Biochemist: The target is a YD repeat-containing protein from Kribbella: MVRWTPDGGIIYLTESDLLYFDAQGLPVWRRSGDFLGWSIEAVTGETVTLELGDWEGNSESVTYALKDGEPT

The starting nanobody, numbered sequentially along its chain, is: QVQLQESGGGLVQPGGSLRLSCAASGRTPSLYVASWFRQAPGKEREFVATAVLSDGVAFYADSVQGRFTVSRDNAKNTVYLQMNSLKPEDTAVYYCAIDKQLPSGRFDTYWGQGTQVTVSS

Modelled complex:
């Protein structure tokens, strides 16, 4: 799954990785994890938010800072 | 330490094609991203294309989308840039960059020496 940031960067989500490229095209950080079933819900100039829906109609979300890939 | 060797540059007419190669040698730790950049005289270096080496997914600058293709040969530790429908505006020194992921999750970037591509009639 791919999303562009407002300033022209790229967020790339796979089942095992969340990867961020800056507006100049260089990779900034990669976060390894279990992302199976997660999707990119929202992107701002400073954050990315992932969402996972459950079988009961609820959802979970996690937000990461674009500068370093750390949860906020 | 990773050592990069670019090749395949040269002089070509508009509409022509070239294939650039970037061969990685030496200590080849878990390399994760390979990229191509270019720099024309008097201009800043600009992004051309990148490939995520684990799954082969590639991203392209708008100016080359649909004309350039990144590929790889893992057996040879080589990344390619296929350049089709070349234009005079593509004239530049092309640089290969390989990114090693650090334990922090950030990247260490290794650059090649560059190969000249000239598109002129």
């Amino acid at each position: 799954m791919v999303r562009w940031t407002p300033d022209g960067g790229i967020i790339y989500l796979t089942e095992s990785d969340l990867l961020y490229f800056d507006a100049q095209g260089l990779p900034v950080w990669r976060r390894s994890g279990d992302f199976l079933g997660w999707s990119i819900e929202a992107v701002t100039g400073e954050t990315v938010t992932l969402e996972l829906g459950d079988w009961e109609g609820n959802s979970e979300s996690v937000t990461y800072a674009l500068k370093d890939g750390e949860p906020t | 330490q990773v050592q990069l060797q670019e090749s395949g540059g040269g002089l070509v007419q508009p509409g022509g094609s070239l294939r650039l190669s970037c061969a990685a040698s030496g200590r080849t730790p878990s390399l994760y991203v390979a990229s191509w950049f270019r720099q024309a005289p008097g201009k800043e270096r600009e992004f051309v294309a990148t490939a995520v080496l684990s799954d082969g997914v590639a991203f392209y600058a708008d100016s080359v989308q649909g004309r350039f293709t990144v590929s790889r040969d893992n057996a040879k530790n080589t990344v390619y840039l296929q350049m089709n429908s070349l234009k005079p505006e593509d004239t530049a020194v092309y640089y290969c960059a390989i990114d090693k992921q650090l334990p922090s999750g950030r990247f260490d970037t290794y650059w090649g020496q560059g190969t000249q591509v000239t598109v002129s009639s």

Structural biologist: The structures and the binding outcomes are both computational predictions and have not been measured experimentally.

Biochemist: What do the binder edits Y32N, D99L, G105F and R106S do?

Structural biologist: Binder Y32 touches target D17, L19 and R30, D99 touches P27, and G105 and R106 hydrogen-bond to the backbone of R30 and K67, respectively. The variant ranks lower, with no reliable pose to explain why. The starting design remains our template, the best so far.

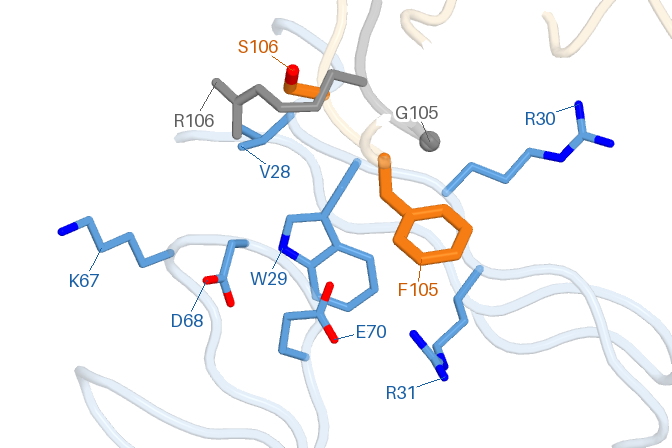
G105F and R106S near target R30 and K67, with old side chains gray, new ones orange and target residues blue. These views use one predicted model apiece and draw its polar contacts as dashes; the text counts only contacts that most of the models share.

Biochemist: And V52I, G105N, R106N and F107Y?

Structural biologist: Beyond those backbone bonds, V52 meets target Y12, while F107 lies against target L19 and P27 through R30. Predicted affinity is lower, and the new contacts are uncertain.

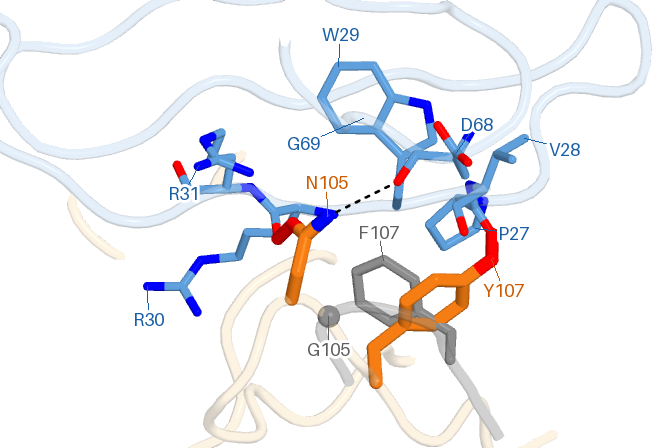
F107Y and G105N beside target P27 through R31.

Biochemist: What about T50N, D55I, R106H and F107N?

Structural biologist: In CDR2, T50 touches target F21 and D55 hydrogen-bonds to target Y12. This variant scores far below the template. Its placement is unclear, though losing the broadly contacting F107 ring may contribute.

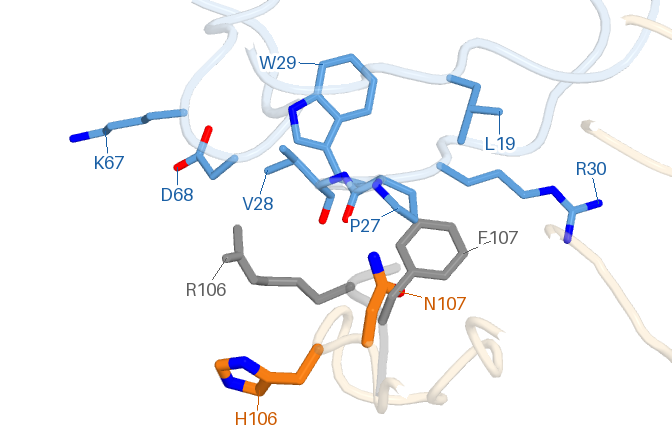
F107N and R106H overlaid on the template's pose, near target W29 and K67.

Biochemist: What does Q101I do alone?

Structural biologist: Q101, in CDR3, lies against target R30 and hydrogen-bonds to its side chain and backbone. The edit is predicted to improve binding greatly and enters the template. Isoleucine keeps the contact without the bonds, suggesting that a branched hydrocarbon suits the arginine's nonpolar stem.

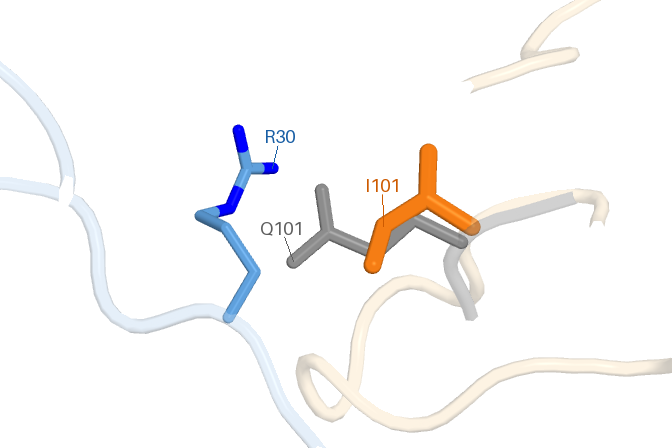
Q101I beside target R30.

Biochemist: How about Y32D, F59H, G105L and F107W?

Structural biologist: F59, in CDR2, covers target V2, I10, Y12 and F21, a hydrophobic patch on the strands; the others all meet target R30. Predicted affinity is much lower. Without a dependable pose, no single edit can be blamed.

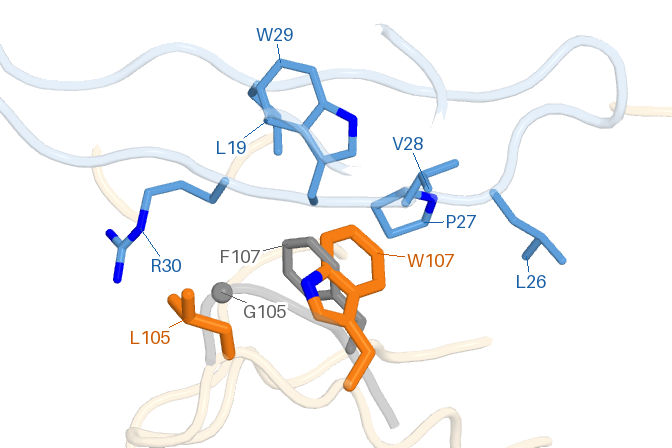
F107W and G105L overlaid on the template's pose, near target P27 through R30.

Biochemist: And V52I, V57T, D99G and I101E?

Structural biologist: Both valines touch target Y12, D99 touches P27, and I101 touches R30. The variant ranks lower. I52 adds target L19 and F21, T57 hydrogen-bonds to Y12, and E101 forms a salt bridge with R30. However, G99 only grazes P27 and binder Y32 loses its D17 bond. The new polar pairs may not repay the cost of shedding water.

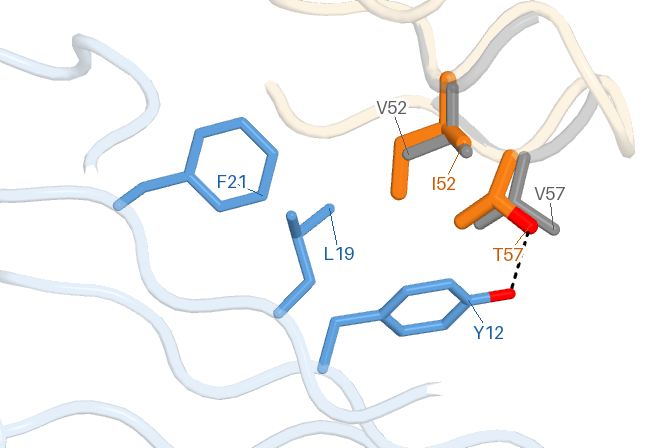
V52I and V57T with target Y12, L19 and F21.

Biochemist: What happens with F59D, I101S, G105H and R106A?

Structural biologist: F59 covers the hydrophobic patch, I101 and G105 meet target R30, and R106 rests on target D68 in this template. This is a much poorer predicted binder. The geometry is unresolved, but a carboxylate plausibly suits that patch badly.

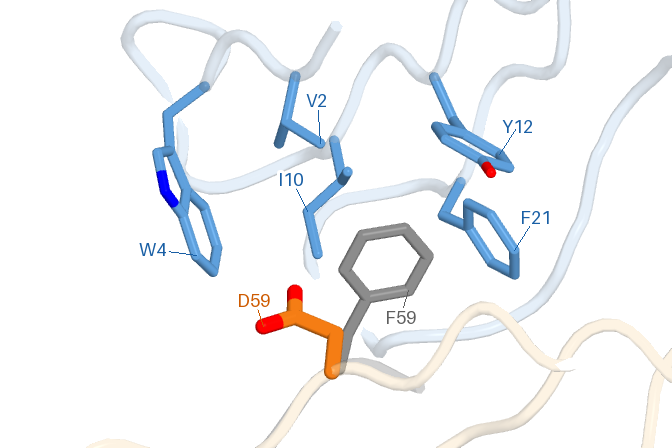
F59D overlaid on the template's pose, near target I10, Y12 and F21.

Biochemist: And Y32A by itself?

Structural biologist: Y32, in CDR1, hydrogen-bonds to target D17 and leans on L19 and R30. Predicted affinity is far lower. Alanine makes no lasting contact, binder T50 loses target F21, and binder F107 loses target L19. In this template, the tyrosine seems to help seat other residues.

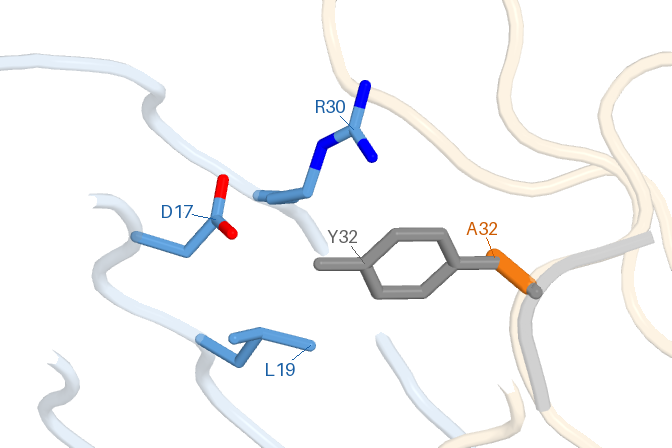
Y32A with target D17, L19 and R30.

Biochemist: What of Y32F, F59I, R106G and F107Q?

Structural biologist: Y32 and F107 both meet target L19 and R30, F59 the patch, and R106 target D68. The variant ranks far lower and cannot be placed reliably. Changing three aromatic contacts together may cost too much.

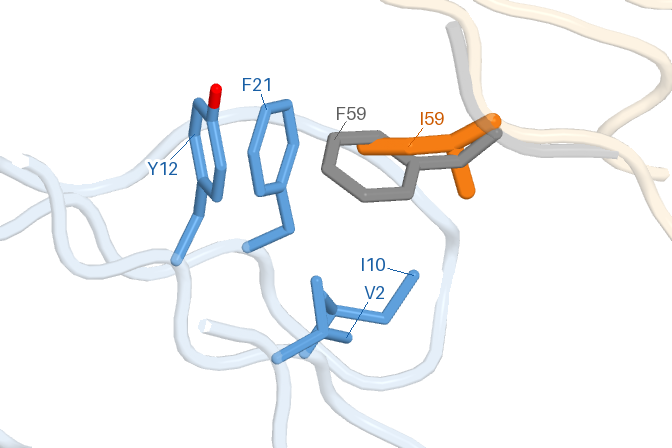
F59I overlaid on the template's pose, near target V2, I10, Y12 and F21.

Biochemist: How does T50F fare?

Structural biologist: T50 sits against target F21. The edit is predicted to impair binding. The ring adds target I10, but binder F59 loses F21 and binder F107 loses L19, so the extra bulk probably displaces useful contacts.

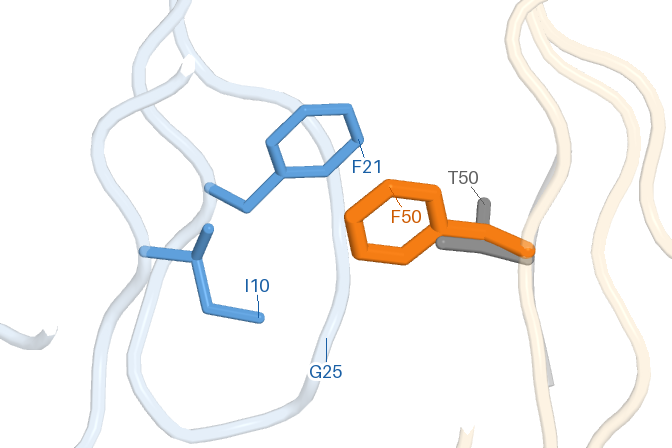
T50F with target I10, F21 and G25.

Biochemist: And Y32L, S35I, V57E and I101L?

Structural biologist: Y32 and I101 share target R30, S35 skims target G25, and V57 meets target Y12. The variant scores far below the template, with no trustworthy contacts to show why.

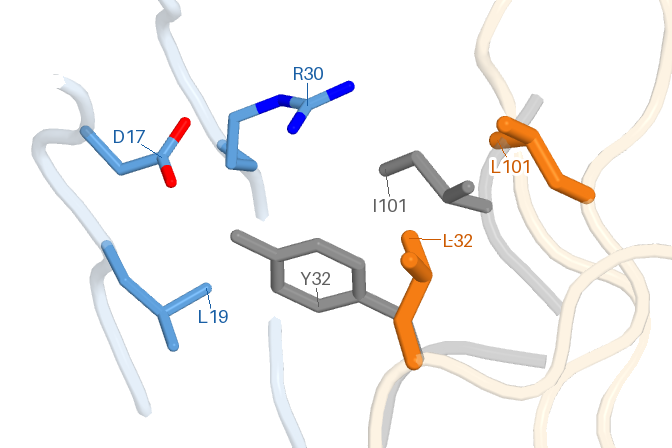
Y32L and I101L overlaid on the template's pose, near target D17, L19 and R30.

Biochemist: What about Y32W, V33T, T50N and V57I?

Structural biologist: Y32 bonds to target D17, V33 touches F21 and P27, T50 touches F21, and V57 touches Y12. Predicted affinity is much lower. The pose is uncertain, though added polarity around target F21 could contribute.

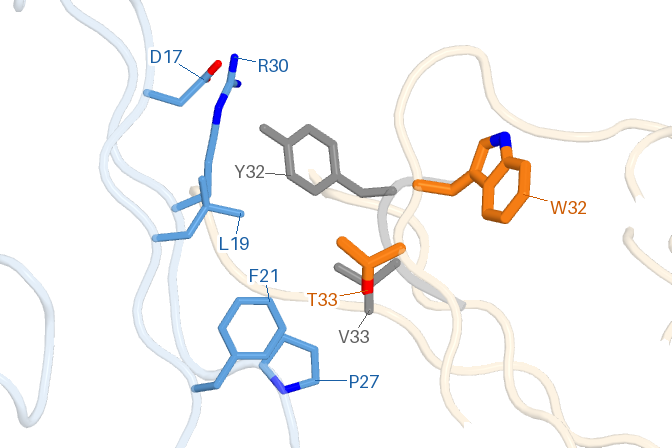
Y32W and V33T near target D17, F21 and P27.

Biochemist: And Y32V, D55K, F59R and D99T?

Structural biologist: Y32 and D55 hydrogen-bond to target D17 and Y12, F59 covers the patch, and D99 meets P27. The variant ranks lower and docks differently. V32 loses steady contact, K55 reaches target V2, and T99 touches target F21 and P27. R59 leaves the patch for target W4, G8 and A23, perhaps because its charge prefers the backbone hydrogen bonds there.

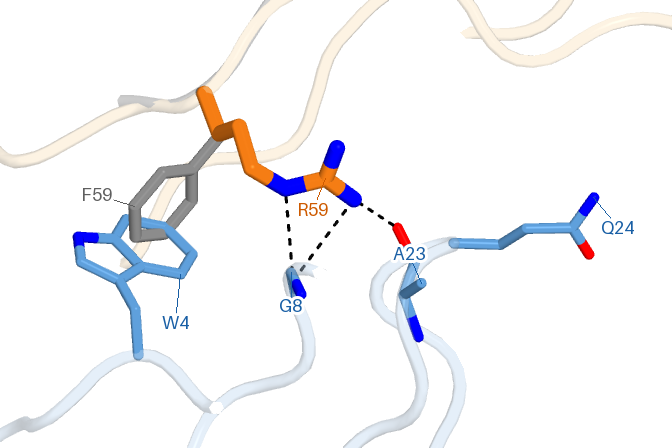
F59R near target W4, G8 and A23, with the old binder overlaid on the new pose.

Biochemist: What does R106K do?

Structural biologist: R106 rests against target D68. Predicted affinity is essentially unchanged, so the template keeps arginine. Lysine only brushes target V28, W29 and D68, suggesting that the arginine's particular contact matters little.

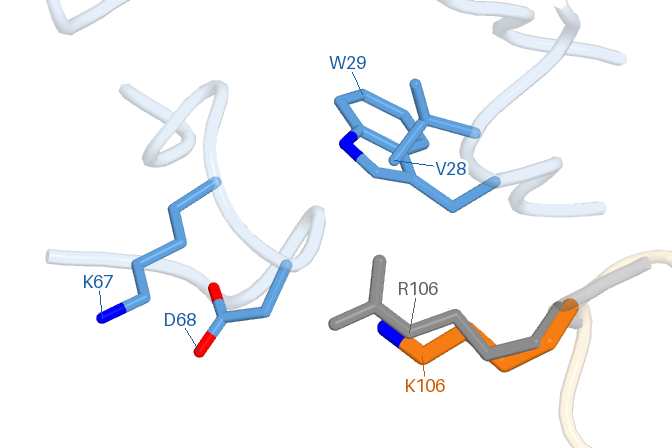
R106K with target V28, W29 and D68.

Biochemist: How about S35R, D99V, I101Q and R106I?

Structural biologist: The old residues lie by target G25, P27, R30 and D68, respectively. This is a far poorer predicted binder, with no settled pose. Undoing the favorable Q101I probably contributes.

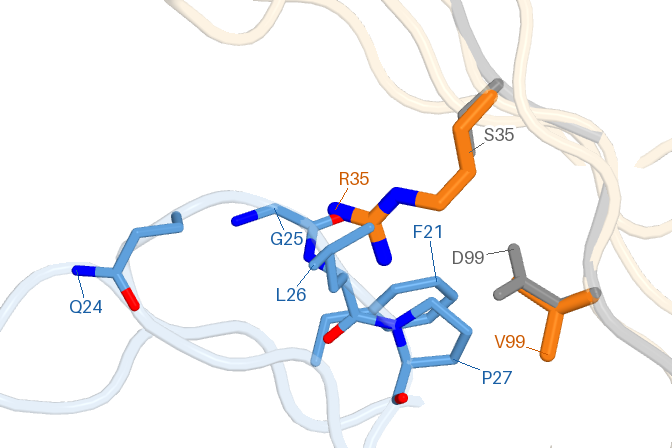
S35R and D99V overlaid on the template's pose, near target G25 and P27.

Biochemist: And V52M, V57L, F107M and T109L?

Structural biologist: The valines meet target Y12, F107 spans target L19 and P27 through R30, and T109 has no consistent partner. The variant ranks much lower. Its contacts are uncertain, but flexible methionine may replace the flat ring poorly.

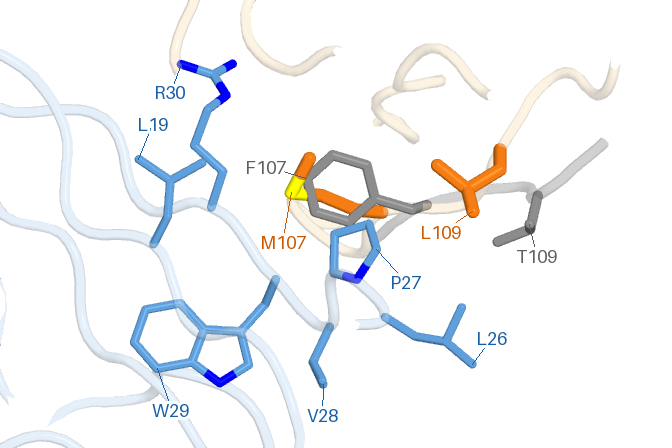
F107M and T109L near target L26 through R30.

Biochemist: What about D99N alone?

Structural biologist: D99, in CDR3, touches target P27. The variant scores below the template. Asparagine keeps that contact while binder F107 loses target L19, which does not clearly explain the decline.

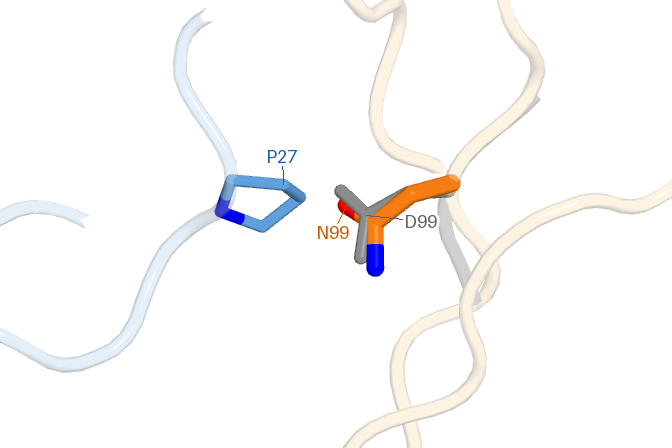
D99N beside target P27.

Biochemist: And P29S, V52L, V57W and R106K?

Structural biologist: Binder P29 has no regular partner, both valines touch target Y12, and R106 touches target D68. Predicted affinity is higher, and this becomes the template. L52 reaches target Y12, L19 and F21, W57 covers the hydrophobic patch, K106 meets target W29 and D68, and S29 stays free. Binder T50 gains a hydrogen bond to the backbone of target G25. Meanwhile, binder Y32 loses its D17 bond, D55 its packing against Y12, and F59 its V2 contact. Fuller hydrophobic coverage is a likely benefit, though the edits' shares cannot be separated.

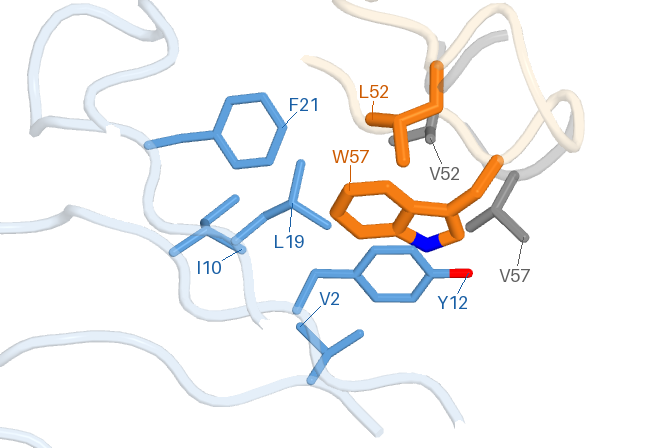
V52L and V57W with target V2, I10, Y12, L19 and F21.

Biochemist: What happens with Y32A, V33A, W57F and D99S?

Structural biologist: Y32 now touches target L19 and hydrogen-bonds to R30, V33 meets F21 and P27, W57 covers the patch, and D99 meets P27. The variant ranks higher and becomes the template. F57 keeps the patch, A33 and S99 touch target P27, and A32 has no stable contact. Binder F47, D55 and F59 gain packing against target Q24, Y12 and G25, respectively. Y32A is very costly alone in the earlier template, so the remodeled CDR2 or the accompanying edits may make the tyrosine dispensable.

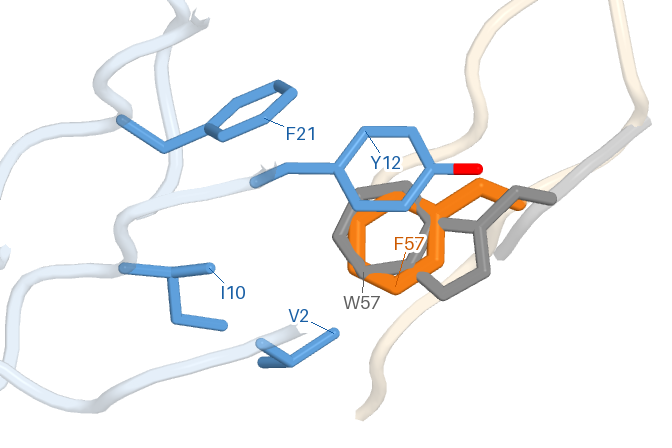
W57F with target V2, I10, Y12 and F21.

Biochemist: Which design is best overall?

Structural biologist: That one, which ranks far above the start and has a confidently modeled interface. It carries P29S, Y32A, V33A, V52L, V57F, D99S, Q101I and R106K: QVQLQESGGGLVQPGGSLRLSCAASGRTSSLAAASWFRQAPGKEREFVATALLSDGFAFYADSVQGRFTVSRDNAKNTVYLQMNSLKPEDTAVYYCAISKILPSGKFDTYWGQGTQVTVSS

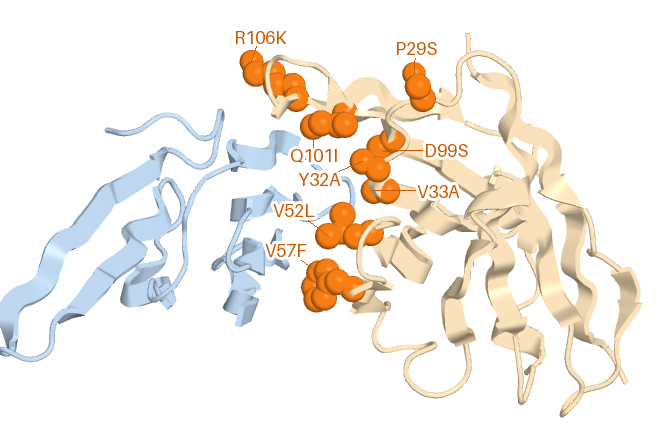
The final complex, with the target pale blue, the binder pale orange and changed side chains as orange spheres.

Biochemist: So what does this target want from a binder?

Structural biologist: The predictions favor hydrophobic coverage of target V2, I10, Y12, L19 and F21, using leucine at binder position 52 and aromatic rings at 57 and 59. Binder D55 and T50 add hydrogen bonds to target Y12 and G25, while framework F37 and F47 cover the target's Q24 to L26 loop.

In CDR3, they favor isoleucine at 101 against target R30, the clearest single gain. Binder G105 pairs with that arginine's backbone, and F107 lies along target P27 through R30. Both seem worth keeping, although they change only alongside other edits.

They disfavor a bulky ring at binder position 50, asparagine at 99 and, less certainly, charge at 59. Extra polar bonds guarantee no gain, and removing binder Y32 is tolerated only with other edits, once CDR2 covers the patch more fully.